# Side-chain swaps in a minibinder against a Nocardia carrier domain-containing protein

The target was a carrier domain-containing protein from Nocardia.

Target sequence, possibly one domain of the protein: MDENEVRDQVRELVGRHAPQPSAELAADDVLAEQLGYDSLALIELALGLQVRFGIDAGGDSGATNVVTVGDIEQMVCDALRAKQP

Starting binder: SKYRLRRILRLVRMIYRLADNLPAEHPDDIRSARRVMRMARRLEREVVRLLNGPEEEVPEAVLNRLASRLENIFARAMATYSRVMRRLRAAHQ

Predicted starting complex, target first:
């Protein structure tokens, strides 16, 4: 899957699960401050990412310091590269 | 309102199903999945009790504790998922 397509799909999911929806998302948008993400919303997003991409978004990856939309996109791209044989 | 309780209920049920459907074969993974399911069921029962209770509002401190329990259950579930999937990928290579 093309990395740009992955990023677009991740951004769609981030918007869908955002407590404060936005019509346009940018990579530097802050999940908590600009989209209203709290711990429950982050769990919901992680479960959605697992369903969509088959990745362990909240597991033993290194994604403990996810702050922005771009951080989520990078985490998913990294997880998909590690999943490939 | 009881909106936060319903969010927690939906999420803990999703986590229960994730653990229940894990293709775990290693005994440690089976035990871990079963632990996640027990924790999720206990939290679900408490949330349902509160939803069915006579009070329209639940204290913020109670909601925060339930959310923390959900976070802990989620973390355990994802750790188990990761190990199961890693073992499966290794078996298919």

Every structure and binding outcome here was predicted, and none was measured.

## 1. R4M

Relative to the starting design, R4M gave a better predicted binder. On the binder's first helix, R4 had made no lasting contact, whereas methionine lay against target L40, and binder I8 lost its contact there. A flexible, nonpolar side chain plausibly suited that leucine better than a charged one. This variant became the working design.

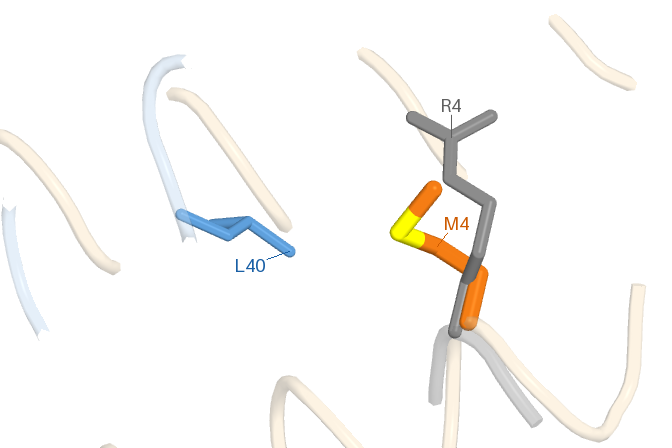
R4M beside target L40, with the old side chain gray, the new one orange and target residues blue. In every panel, a dashed line is a polar contact in that particular model; the text follows the consensus of the predictions, so the two can differ.

## 2. M14G and E71M

I'd call M14G with E71M a loser for predicted binding. Glycine gave up the contact between M14 and target L47. On the binder's third helix, M71 still touched target I43 but lacked the glutamate's hydrogen bond to target S39. Binder S82 also stopped resting against target D56. Any of these losses, or glycine's tendency to loosen helices, could have mattered. Neither swap was kept.

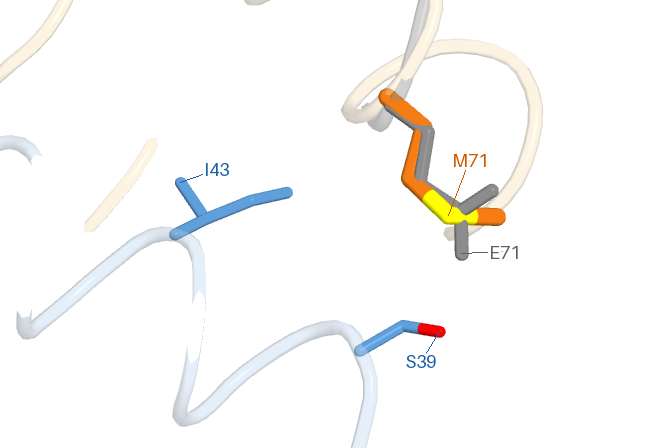
E71M beside target S39 and I43.

## 3. M14L and D20R

M14L with D20R was likely a wash for predicted binding. Leucine met target L47 as methionine had, and binder position 20 had no steady partner with either charge. Binder S82 again lost its packing against target D56. One nonpolar side chain apparently stood in for another, and the working design stayed unchanged.

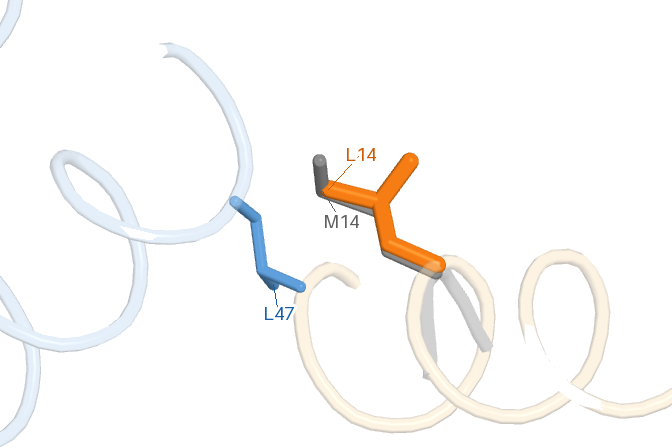
M14L beside target L47.

## 4. R7L and F74M

Compared with the working design, R7L with F74M gave a far poorer predicted binder. Binder R7 had formed a salt bridge with target D38 and lain along L40, while binder F74 had covered target I43, A46, L47 and G58. The variant could not be placed reliably on the target, so its contacts were unknown. Losing the charge, the broad aromatic ring or both may have undone the fit. The pair was discarded.

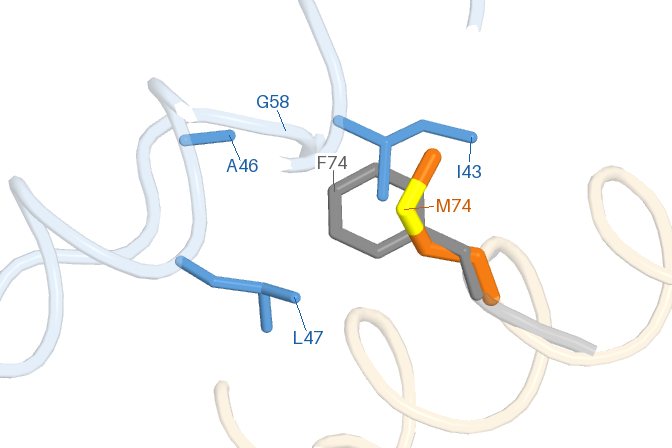
F74M overlaid on the earlier design's pose, with target I43, A46, L47 and G58.

## 5. Y81F

I'd call Y81F neutral for predicted binding. On the third helix, Y81 had touched target Q50, I55 and D56 and hydrogen-bonded to the backbone of G54. Phenylalanine lost that bond but lay against all four residues, while binder L70 lost touch with target I43. This suggested that the ring mattered more than its hydroxyl. The working design retained tyrosine.

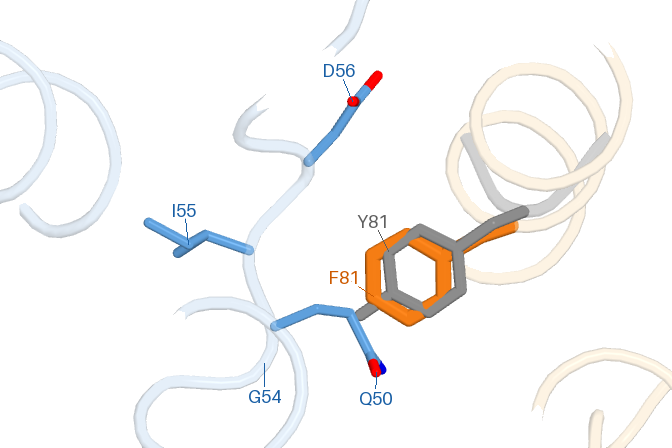
Y81F beside target Q50, G54, I55 and D56.

## 6. M14R and E44K

The binder swaps M14R and E44K were likely an improvement in predicted binding. R14 preserved the contact with target L47, presumably through its hydrocarbon stem, and binder L11 gained one with target I43. Binder position 44, on the second helix, had no steady target contact before or after. Both swaps made the binder more positive, which may have suited this acidic target, but neither could be credited alone. Both entered the working design.

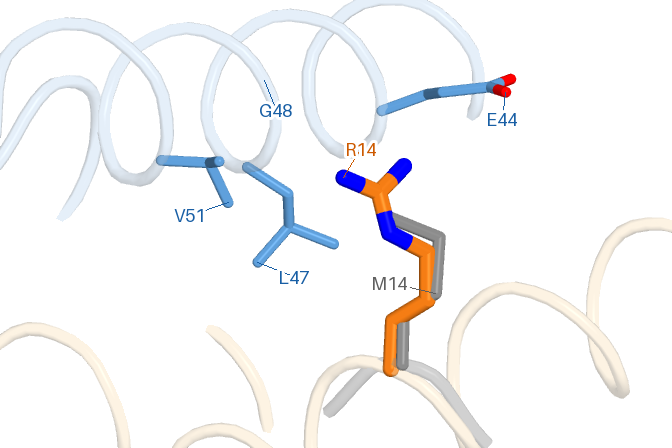
M14R beside target E44, L47, G48 and V51.

## 7. L11R and R89A

Against the working design, L11R with R89A made a much poorer predicted binder. On the first helix, L11 had nestled among target L40, I43 and E44, whereas R89 on the third had only grazed target K83. No trustworthy arrangement of the complex emerged. Forcing a charge into the largely nonpolar site around L11 seemed the likelier cause, although the swaps were not separated. Both were dropped.

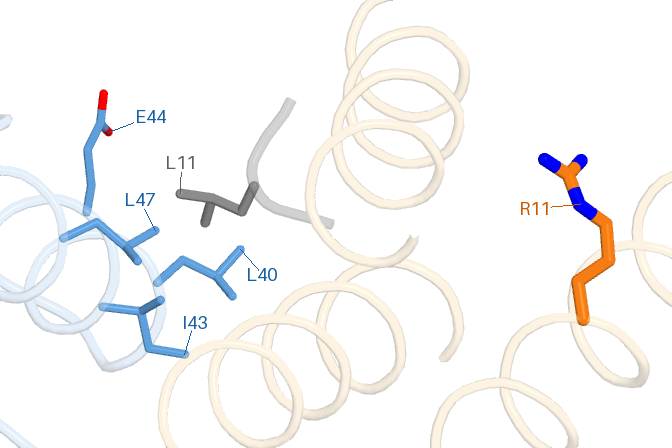
L11R overlaid on the earlier design's pose, with target L40, I43, E44 and L47.

## 8. R14L and Y81R

I'd count R14L with Y81R a loser for modelled binding. L14 still met target L47. R81 kept the contact with target Q50 and the bond to the G54 backbone, and formed a salt bridge with D56, but lost the ring's packing against G54, I55 and D56. Binder L18 and L70 parted from target Q50 and I43, respectively, and binder S82 lost its hydrogen bond to D56. The new salt bridge apparently could not offset the lost packing or the lost charge at position 14. Neither swap was retained.

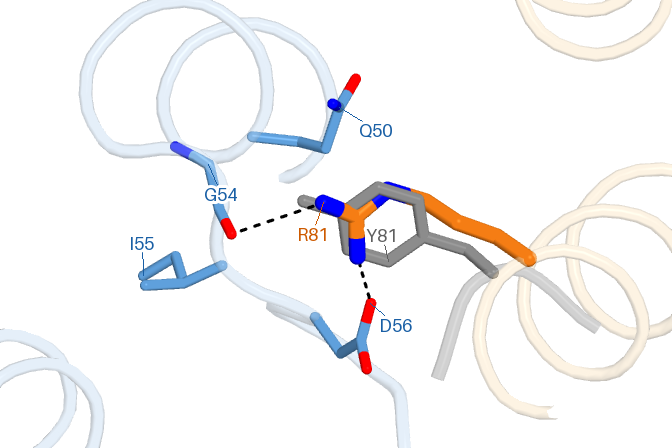
Y81R beside target Q50, G54, I55 and D56.

## 9. R10P and R14V

R10P with R14V was likely a large setback for predicted binding. Binder R10 had formed a salt bridge with target E44, and binder R14 had leaned on target L47. The variant's placement was too uncertain to read contacts from. Proline removed a charge and probably disrupted the first helix, and short, branched valine may have compounded the damage. The working design stood.

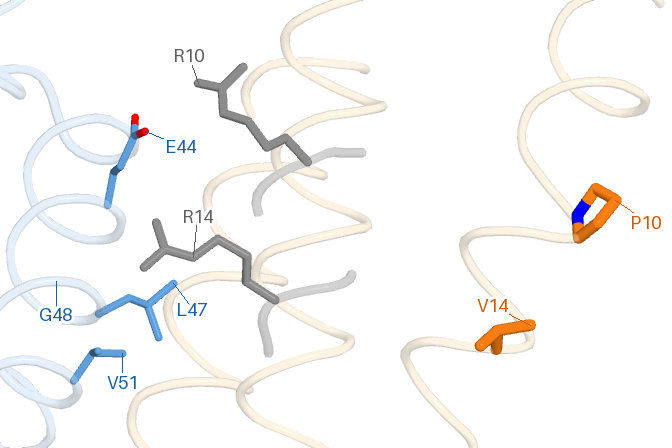
R14V and R10P overlaid on the earlier design's pose, with target E44, L47, G48 and V51.

## 10. R7F and L18N

Relative to the working design, R7F with L18N produced a far weaker predicted binder. These first-helix positions had engaged target D38 and L40 through R7, and target Q50 through L18. No dependable bound structure emerged. Phenylalanine could not replace the salt bridge to D38, a plausible cause, though asparagine's poor fit in helices might also have contributed. Both swaps were set aside.

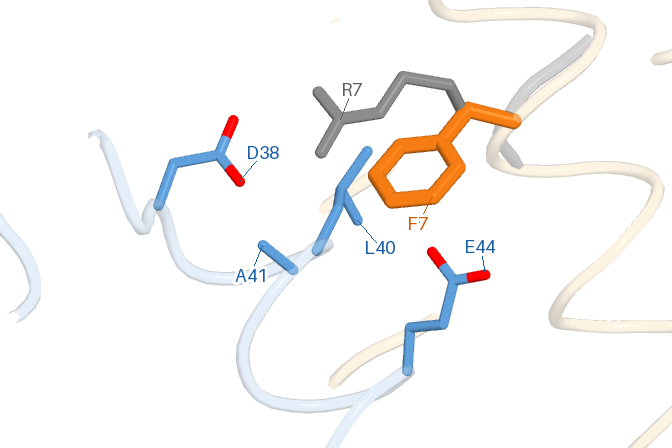
R7F overlaid on the earlier design's pose, with target D38, L40, A41 and E44.

## 11. I8M and M78L

I'd call I8M with M78L a heavy loser for predicted binding. M8 settled against target L40, which isoleucine had only brushed, and third-helix position 78 shifted from target D56 to G58. Elsewhere, binder I15, F74 and Y81 lost contacts with target L47, G58 and I55, respectively. Branched leucine may have disturbed the neighbouring rings, but these modest changes did not fully explain so large a drop. Neither swap was kept.

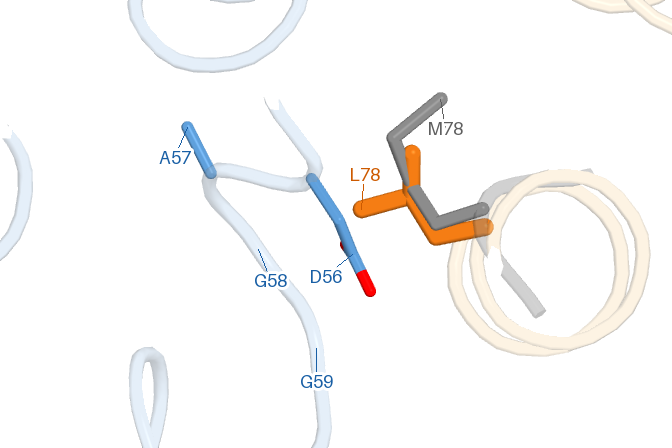
M78L beside target D56, A57, G58 and G59.

## 12. R14M and L18S

R14M with L18S was likely a wash for computed binding. Methionine maintained the contact with target L47, and serine replaced leucine's packing against target Q50 with a hydrogen bond. Binder L70 and M78 lost their respective contacts with target I43 and D56. The changes may have been individually small or may have cancelled out. The working design kept R14 and L18.

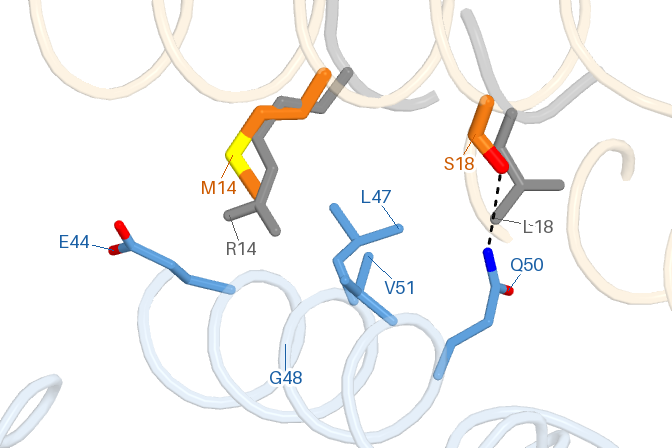
R14M and L18S beside target E44, L47, G48, Q50 and V51.

## 13. R7M and L11I

Compared with the working design, R7M with L11I made a poorer predicted binder. M7 touched target L40 and A41 but offered no salt bridge to D38. I11 kept target L40 and E44 but missed I43, which binder L70 also left. The missing charge pair and thinner coverage of I43 were both reasonable explanations. The swaps were not carried forward.

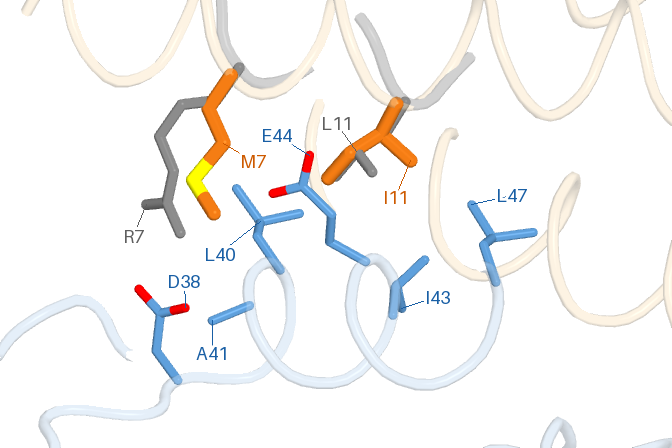
L11I and R7M beside target D38, L40, A41, I43, E44 and L47.

## 14. R7Y and M78K

I'd judge R7Y with M78K a loser by a wide margin for predicted binding. Binder R7 had engaged target D38 and L40, and binder M78 had rested against target D56. Lysine might in principle have paired with D56, but the complex was too uncertain to tell. Every variant lacking R7 had fared worse, which suggested that its salt bridge mattered, although each carried a second swap. This pair was also dropped.

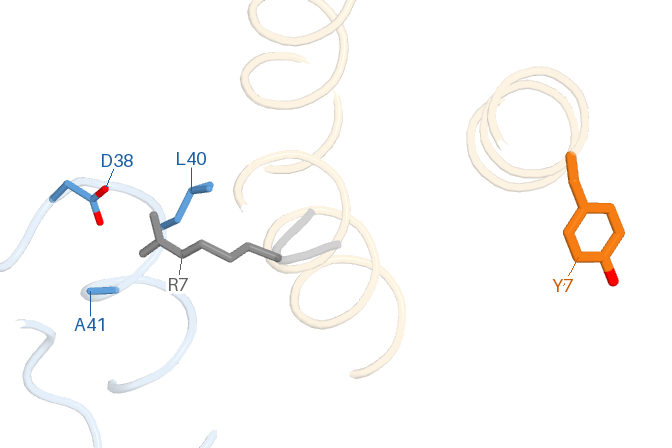
R7Y overlaid on the earlier design's pose, with target D38, L40 and A41.

## 15. R10H and Y81W

R10H with Y81W was likely an improvement in predicted binding. H10 formed a hydrogen bond with target E44 in place of arginine's salt bridge, and binder R14 gained a salt bridge to that same glutamate. W81 lost the bond to the target's G54 backbone but still covered Q50, G54, I55 and D56. Binder I15 and L18 lost touch with target L47 and Q50, respectively. The gain may have come from the broader ring, from giving target E44 two polar partners, or from both. The two swaps joined the working design.

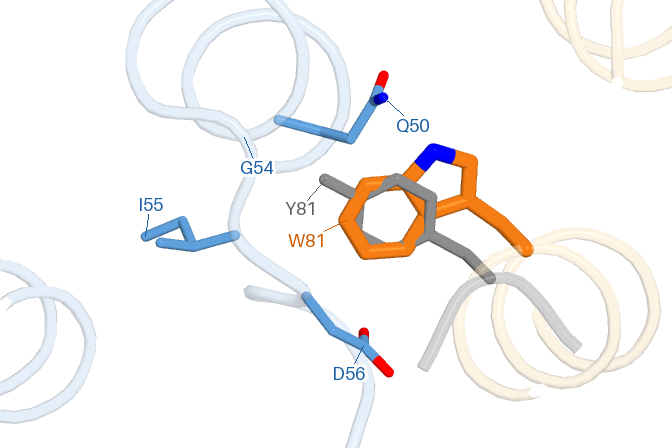
Y81W beside target Q50, G54, I55 and D56.

## 16. M4R and R14F

Relative to the working design, M4R with R14F gave a poorer predicted binder. R4 only skimmed target L40, and binder I8 regained its contact there. F14 reached target V51 as well as L47 but gave up the salt bridge to target E44. Binder H10 lost its hydrogen bond to that glutamate, and binder L11 lost target I43. Undoing the earlier gain at position 4 and dismantling the polar contacts could both have hurt. Neither swap was kept.

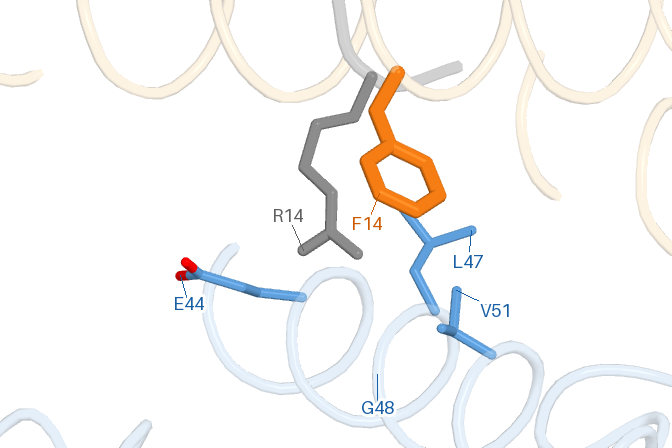
R14F beside target E44, L47, G48 and V51.

## The final design and what the predictions favored

The best design was variant 15, carrying R4M, R10H, M14R, E44K and Y81W. It was predicted to bind far better than the start, with a confidently modelled interface.

Final binder: SKYMLRRILHLVRRIYRLADNLPAEHPDDIRSARRVMRMARRLKREVVRLLNGPEEEVPEAVLNRLASRLENIFARAMATWSRVMRRLRAAHQ

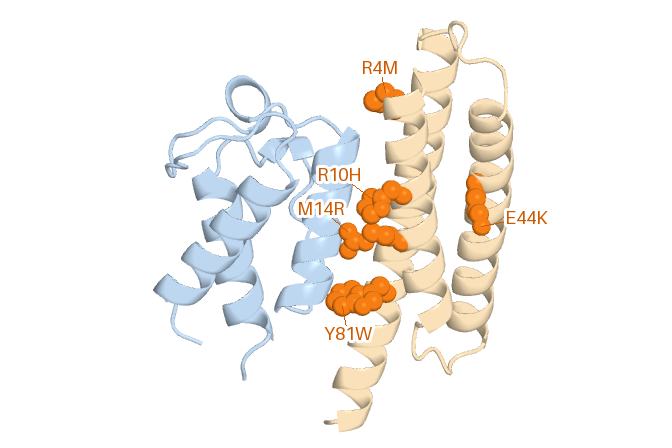
The whole final complex, with the target pale blue, the binder pale orange and side chains that differ from the start as orange spheres.

On the binder's first helix, the predictions favored nonpolar M4 and L11 against target L40, with L11 also reaching I43. Around them, they favored partners for the target's acidic residues: R7 for target D38, and H10 and R14 for target E44. Position 14 also covered target L47, a job that methionine or leucine could do too.

On the third helix, the favored design placed F74 over target I43, A46, L47 and G58, with binder L70 also against I43. An aromatic ring at binder position 81 suited target Q50 and the G54 to D56 loop, with flexible M78 beside it. Binder E71 and S82 supplied hydrogen bonds to target S39 and D56, respectively.

The predictions argued against removing binder R7 or F74, putting a charge at position 11, trading the ring at 81 for arginine, replacing M78 with leucine or lysine, and introducing glycine or proline into the first helix. Each of these warnings came from paired swaps, so the blame on any single residue remained an inference.